# Nanobody side chains against a KaiB domain protein

The target is a bacterial KaiB domain-containing protein: MATYALKLYVTGQTPRSERAIANLQMLCENQLQGQYQLIIVDVLEFPGLAEEEKIIATPTLIKELPPPLRRIIGDLSDSTEVLSGLDIHRFGPSVPGNLADRPQGDA

The starting binder is a 117-residue nanobody: QLQLVESGGGLVQAGGSLRLSCTASGSVNIWGWFRQGPGKEREFVANIMWNDGNTYYVDSVKGRFTISRDNAKNTLYLQMNSLKSEDTAVYYCAAIRYVRPDYISYWGKGTRVTVSS

Predicted starting complex, target first:
């Protein structure tokens, strides 16, 4: 059973950041259904992580697993574009996800 | 820690209306509704952004459902009009709250809506 490892970089508590977070919650619940781990990183709280990952704009969403590694920059408002850009395909049989699997951001 | 309490569910005939409420025990950054119909996966319905008040809806409910909030009562509403049998579901209030440095998701227990033909 595949688990998607996703990391979202945002800058501060702004409408742009929170729109991206809301869009990501919607995408993950609708399309990945508990089969994901999500970390949200505020670059103002963790500037060293952003520098190491070469984050040049926010919001930036990274799918680290499964391969290939992919990045999307923007507010994540178009779920089809985001899924395509992250190389995520949901046309096979669906398995209901575990609603309790809602990871928090990492320090 | 943050508590979300839904109410307003019930049995209603097709074409009818219901208003769902969700009261939060503290501040929230993003409020919304999800639903899970019989034998279906949970899906997004609508949300509202605390910072700018912008609202977003899944296409199947646009024009029929209205999300709103009352800041004085710390309460989120979902006005559901022109209800259809496919709207039958348990409706969940969901919130995302920033507790530095994390964004944390909270879910209510759900309120049942049944639309009879």
């Amino acid at each position: 059973m595949a688990t998607y490892a996703l990391k979202l970089y945002v800058t501060g508590q702004t409408p742009r950041s929170e729109r991206a977070i809301a869009n990501l919650q919607m995408l993950c619940e609708n399309q990945l259904q508990g089969q994901y781990q999500l970390i949200i990183v505020d670059v103002l709280e963790f500037p060293g992580l952003a520098e190491e990952e070469k984050i040049i704009a926010t919001p930036t969403l990274i799918k680290e697993l499964p391969p290939p590694l992919r990045r999307i920059i923007g507010d994540l408002s178009d779920s089809t574009e985001v899924l395509s850009g992250l190389d995520i395909h949901r046309f096979g049989p669906s398995v209901p996800g575990n609603l309790a699997d809602r990871p928090q951001g990492d320090a | 820690q943050l508590q979300l309490v839904e109410s307003g569910g019930g049995l209603v005939q097709a074409g009818g209306s219901l208003r769902l409420s969700c009261t939060a025990s503290g501040s929230v950054n993003i409020w919304g509704w999800f639903r899970q119909g019989p034998g279906k996966e949970r899906e997004f319905v609508a949300n509202i952004m605390w910072n700018d008040g912008n609202t977003y809806y899944v296409d199947s409910v646009k024009g029929r459902f209205t999300i709103s909030r009352d800041n004085a009562k710390n309460t989120l509403y979902l006005q559901m009009n022109s209800l259809k049998s496919e709207d039958t579901a348990v409706y969940y209030c969901a919130a995302i709250r920033y507790v530095r440095p994390d964004y944390i998701s909270y879910w209510g227990k759900g309120t049942r809506v049944t639309v009879s033909s």

The site centres on a target helix bearing E18, R19, I21, A22 and Q25, beside a strand carrying I40 and a loop carrying F46. Numbering is sequential along each chain and follows no antibody scheme. Every structure and binding outcome here is computed, not measured.

## 1. D52S

Q: Binder D52 only grazes target P15. Does D52S impair predicted binding?

A: Yes, severely, so the start remains the running best. The candidate has no reliable pose, which so slight a contact does not explain.

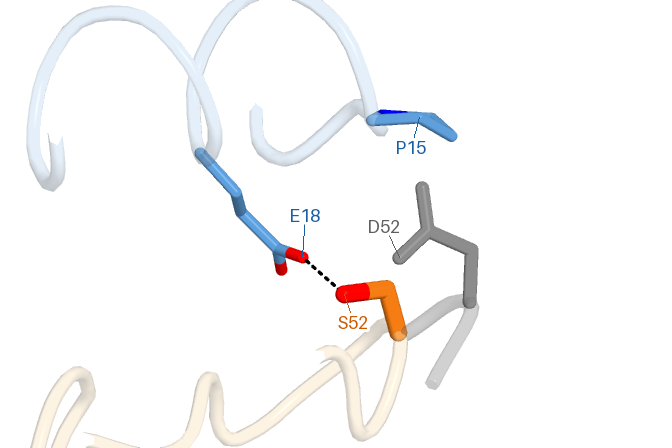
D52S near target P15 and E18, with the old side chain gray, the new one orange and target residues blue. Here and below, any dashes link polar atoms that lie close in one sampled model; the text goes by what most predictions agree on, which may be fewer bonds.

## 2. S105E

Q: Binder S105 hardly reaches target Q25. Does predicted binding rise after S105E?

A: No, it falls steeply, and no convincing complex emerges. A negative charge may be unwelcome on this rather acidic target.

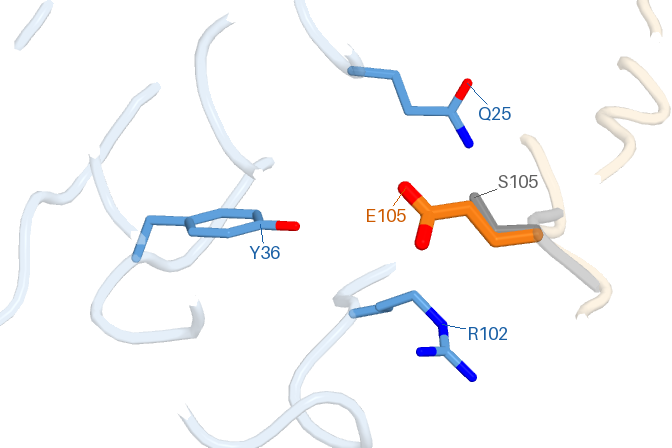
S105E overlaid on the earlier pose, near target Q25 and Y36.

## 3. Y56F and I104F

Q: Binder Y56 hydrogen-bonds to target R19, while binder I104 has no steady contact. Do Y56F and I104F make a weaker predicted binder?

A: Yes, far weaker, with no dependable placement. The missing hydroxyl or the added bulk at 104 could be responsible.

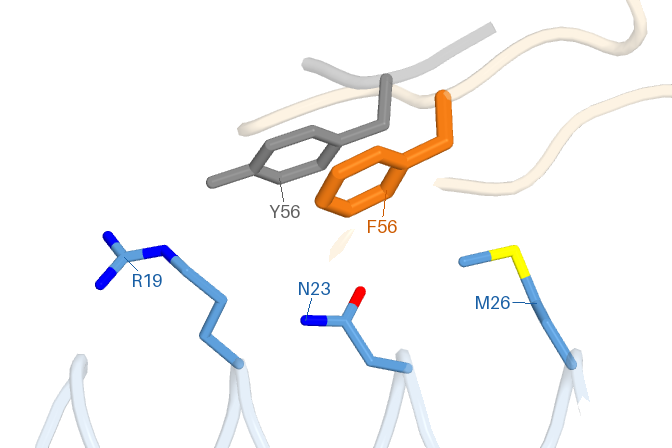
Y56F beside target R19, N23 and M26.

## 4. P101G

Q: Binder P101 rests against target E45 and F46. Does P101G compromise modelled binding relative to the running best?

A: No, it is a large improvement and carries forward. The pose shifts, and G101 makes a backbone-to-backbone hydrogen bond with target D42. Target E18 trades its contacts with binder N29 for backbone hydrogen bonds from binder W50 and N51. Glycine offers flexibility and the backbone NH that proline lacks, probably letting the loop pair with the target strand.

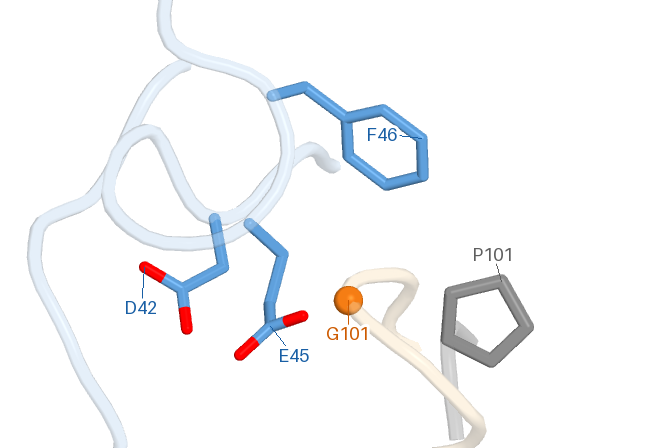
P101G with target D42, E45 and F46.

## 5. W31M and S105Q

Q: Neither W31 nor S105 of the binder now touches the target steadily. If we make W31M and S105Q, do we lose predicted affinity?

A: No, we gain it, and both changes stay. Q105 lies against target Q25 and hydrogen-bonds to it, M31 makes no steady contact, and binder N29 regains its bond to target E18. Glutamine's reach plausibly helps, though neither change is tested alone.

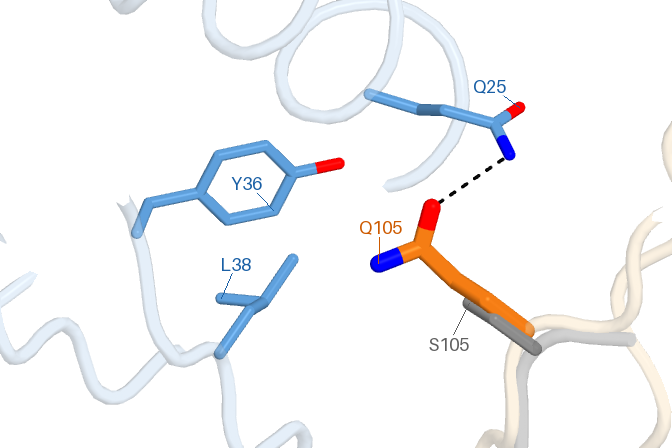
S105Q with target Q25, Y36 and L38.

## 6. Y98A and Y103N

Q: Binder Y98 touches target Q13 and hydrogen-bonds to D42; binder Y103 covers target V10, I21 and I40, pairing backbones with I40. Do Y98A and Y103N impair predicted binding?

A: Yes, badly. The nanobody cannot be placed reliably, probably because removing both rings strips away much packing surface.

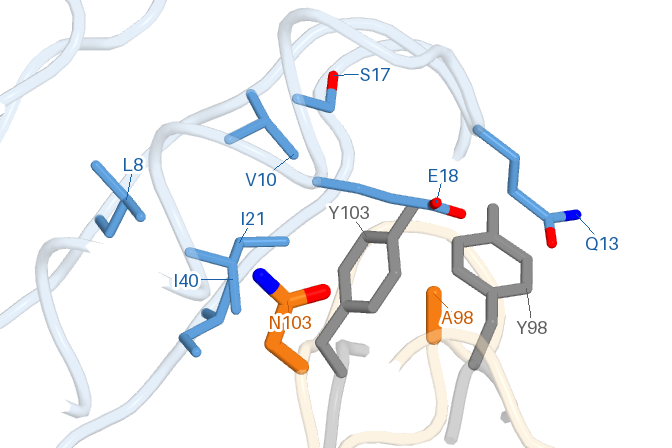
Y98A and Y103N overlaid on the earlier pose, near target V10, Q13, I21 and I40.

## 7. M49W

Q: Binder M49 sits against target E18 and A22. Does computed binding rise after M49W?

A: No, it drops sharply, leaving no credible pose. Tryptophan is probably too bulky for this spot against the helix.

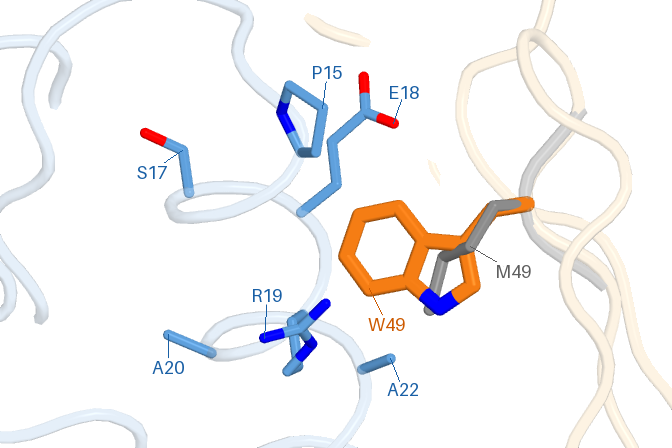
M49W overlaid on the earlier pose, near target E18, R19 and A22.

## 8. Q105M

Q: Binder Q105 touches and hydrogen-bonds to target Q25. Does Q105M make the nanobody a weaker predicted binder?

A: Yes, weaker. Methionine contacts target Q25 and L38 but loses the hydrogen bond, which the extra nonpolar contact apparently cannot replace.

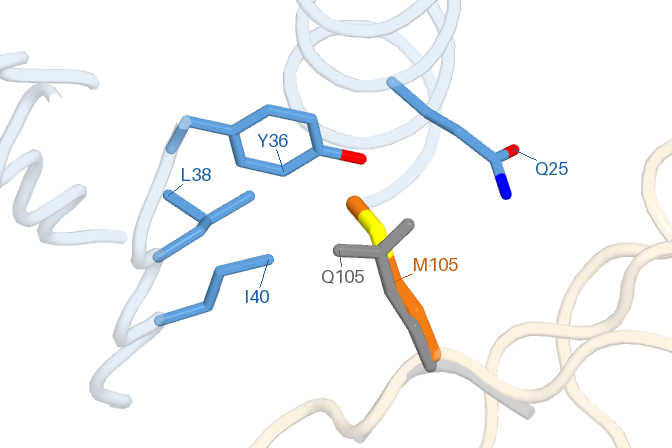
Q105M among target Q25, Y36, L38 and I40.

## 9. I30V

Q: Binder I30 nestles among target E18, I21 and A22. Does I30V compromise predicted binding?

A: Yes, greatly. Valine keeps only target E18. Despite new hydrogen bonds elsewhere, losing one carbon seems to leave the helix's nonpolar patch poorly covered.

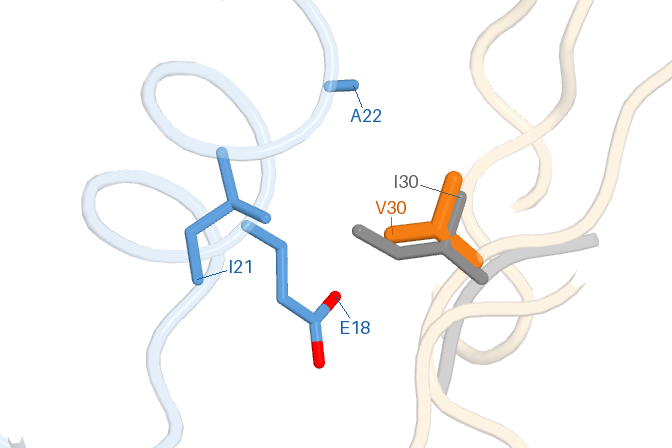
I30V with target E18, I21 and A22.

## 10. M49V

Q: Binder M49 still contacts target E18 and A22. If we make M49V, do we lose modelled affinity?

A: No, we gain it, and this candidate becomes the running best. V49 meets target E18 and R19. A compact side chain probably fits the helix more comfortably, consistent with the tryptophan result.

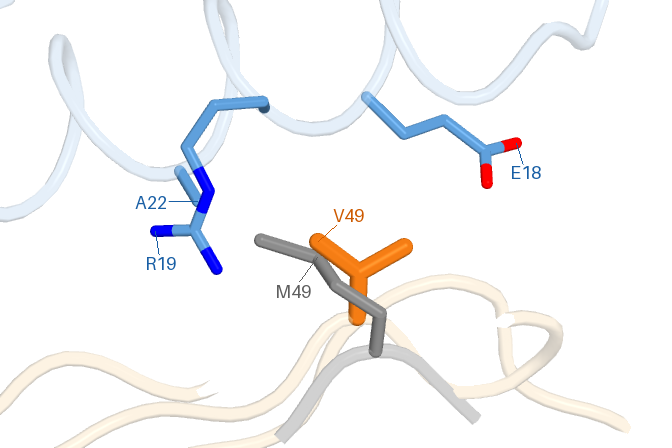
M49V with target E18, R19 and A22.

## 11. N47V and V49I

Q: Binder N47 hydrogen-bonds to target R19, and binder V49 touches target E18 and R19. Do N47V and V49I impair expected binding?

A: Yes, heavily. V47 merely brushes target A22, Q25 and M26, while I49 keeps valine's partners. Binder F34 loses target M26, and binder Q105 loses its bond to target Q25. Either the missing amide or crowding at 49 could be the cause.

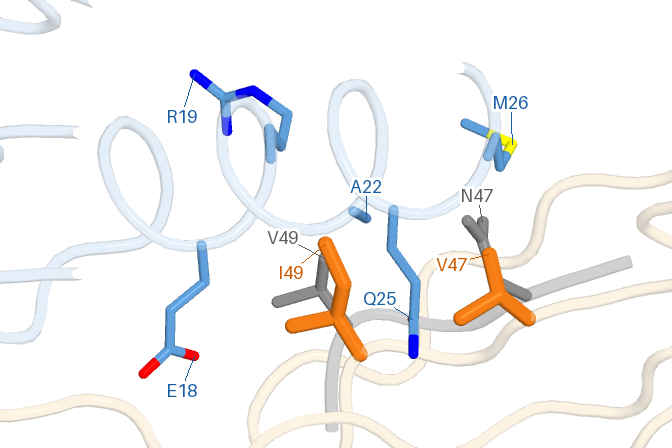
N47V and V49I along target E18, R19, A22, Q25 and M26.

## 12. N54Y and R100N

Q: Binder N54 hydrogen-bonds to target R19 through backbone and side chain; binder R100 skims target F46. Does predicted binding rise after N54Y and R100N?

A: No, it falls a long way. Y54 leans on R19 without those bonds, and N100 still skims F46. The pose shifts, costing contacts with target M26, E29 and N30. The lost bonds may matter, but the two changes cannot be separated.

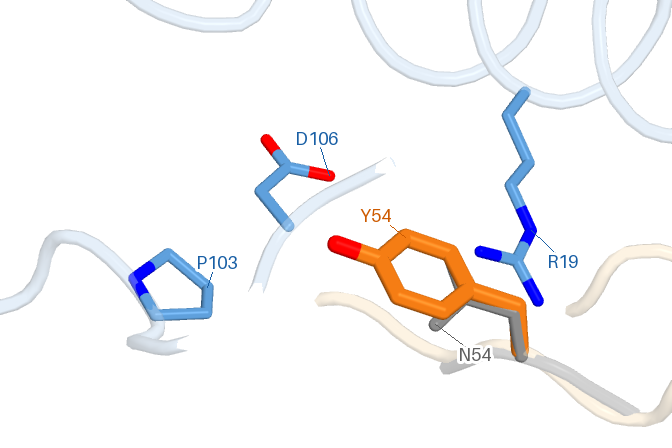
N54Y near target R19, with the old binder overlaid on the new pose.

## 13. N29K

Q: Binder N29 hydrogen-bonds to target Q13 and E18. Does N29K make a weaker binder in the prediction?

A: Yes, much weaker. Lysine keeps only the Q13 bond, and binder Y103 also loses target E18. A short amide's geometry seems to count for more than an opposite charge.

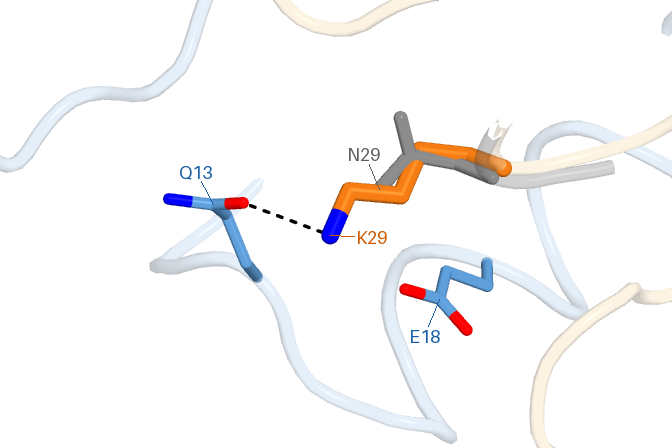
N29K with target Q13 and E18.

## 14. V49I and Q105T

Q: Binder V49 contacts target E18 and R19, and binder Q105 hydrogen-bonds to target Q25. Do V49I and Q105T compromise computed binding?

A: Yes, by a wide margin. I49 retains both partners, T105 scarcely reaches Q25, and binder F34 again loses target M26. Threonine is probably too short, although isoleucine may contribute, as both candidates carrying it fare poorly.

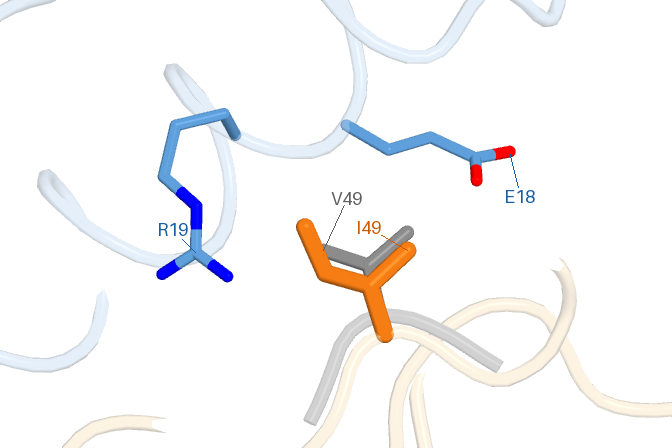
V49I with target E18 and R19.

## 15. N29Y

Q: Binder N29 bridges target Q13 and E18. If we make N29Y, do we lose predicted affinity?

A: Yes, it falls sharply, with no trustworthy pose. Like lysine, tyrosine is probably too large to reproduce asparagine's two bonds.

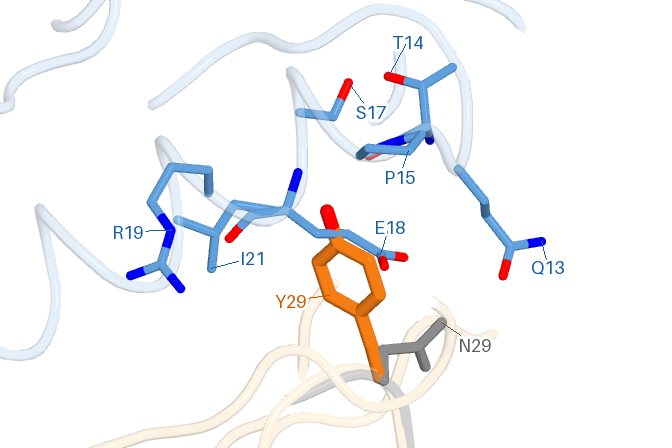
N29Y overlaid on the earlier pose, near target Q13 and E18.

## 16. D52S and Y98K

Q: Binder D52 grazes target P15; binder Y98 lies on target Q13 and D42, hydrogen-bonding to the latter. Do D52S and Y98K impair modelled binding?

A: Yes, severely, and the placement is uncertain. Losing the ring may hurt, but D52S alone is already damaging in candidate 1.

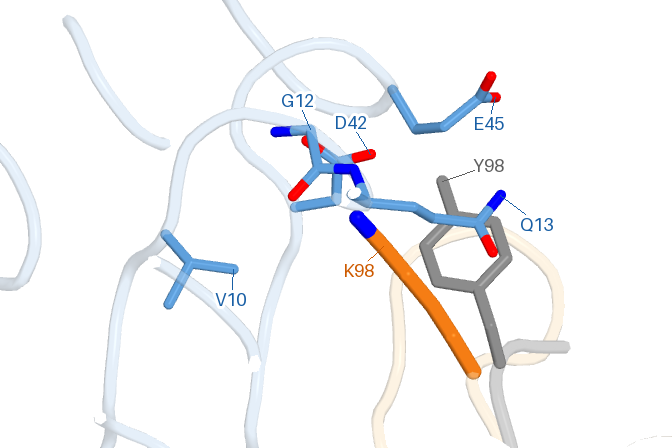
Y98K overlaid on the earlier pose, near target Q13 and D42.

## 17. D102L

Q: Binder D102 makes only glancing contact with target I40, V41 and F46. Does predicted binding rise after D102L?

A: Yes, it rises, and the change is kept. Leucine settles against target V41 and F46, a nonpolar patch that likely suits it better than a charged carboxylate.

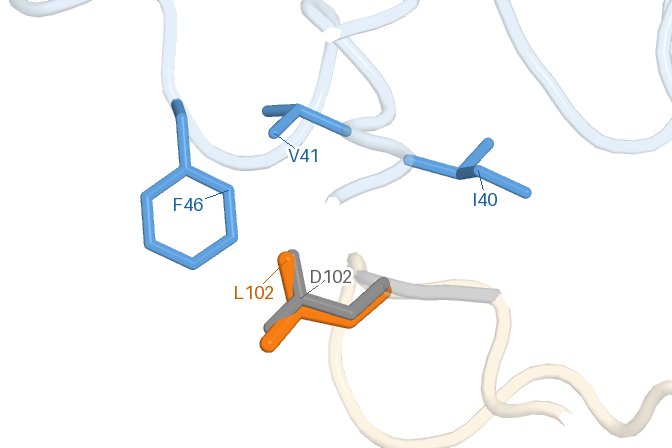
D102L near target I40, V41 and F46, with the old binder overlaid on the new pose.

## 18. Y103R

Q: Binder Y103 covers target V10, E18, I21 and I40, hydrogen-bonding to E18 and the I40 backbone. Does Y103R make a weaker predicted binder?

A: Yes, far weaker, without a reliable pose. Arginine could in principle pair with target E18, but probably cannot replace the ring on this largely nonpolar surface.

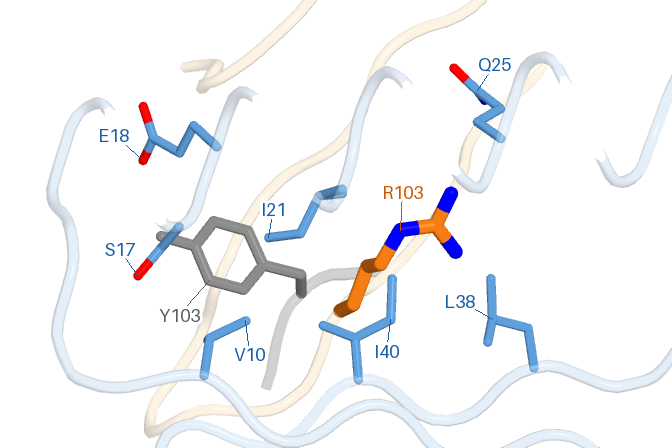
Y103R overlaid on the earlier pose, near target V10, E18, I21 and I40.

## What this target wants

Candidate 17 is the overall best, carrying W31M, M49V, P101G, D102L and S105Q. Its interface is confidently modelled, and it is predicted to bind far better than the start.

Its sequence is: QLQLVESGGGLVQAGGSLRLSCTASGSVNIMGWFRQGPGKEREFVANIVWNDGNTYYVDSVKGRFTISRDNAKNTLYLQMNSLKSEDTAVYYCAAIRYVRGLYIQYWGKGTRVTVSS

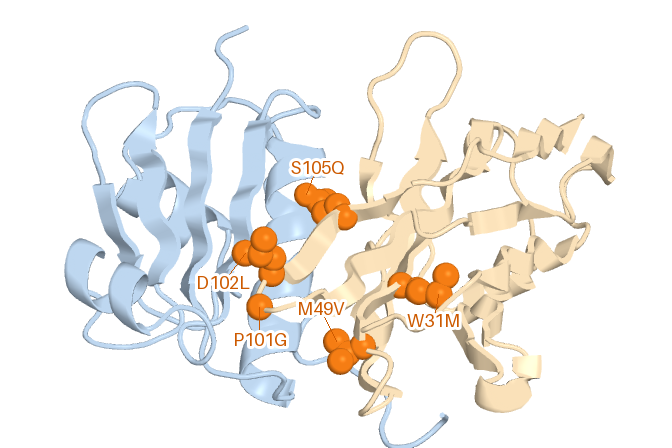
The final complex, with the target pale blue, the binder pale orange and side chains that differ from the start as orange spheres.

Around the target strand, the predictions favor glycine at binder 101 for backbone pairing with target D42, leucine at 102 against target V41 and F46, and tyrosine at 103 over target V10, I21 and I40. Binder Y98 also looks useful, though it is never changed alone.

Along the helix, they favor a short amide at binder 29, isoleucine's full length at 30, compact valine at 49 and a long, neutral hydrogen-bonding side chain at 105. They also favor keeping binder D52, which ends in a salt bridge with target R19. Binder F34, R42, F44, I96 and W107 add contacts but go untested.

The predictions disfavor bulk at binder 29 or 49, shortening at 30, proline at 101, and the charged residues seen at 102, 103 and 105.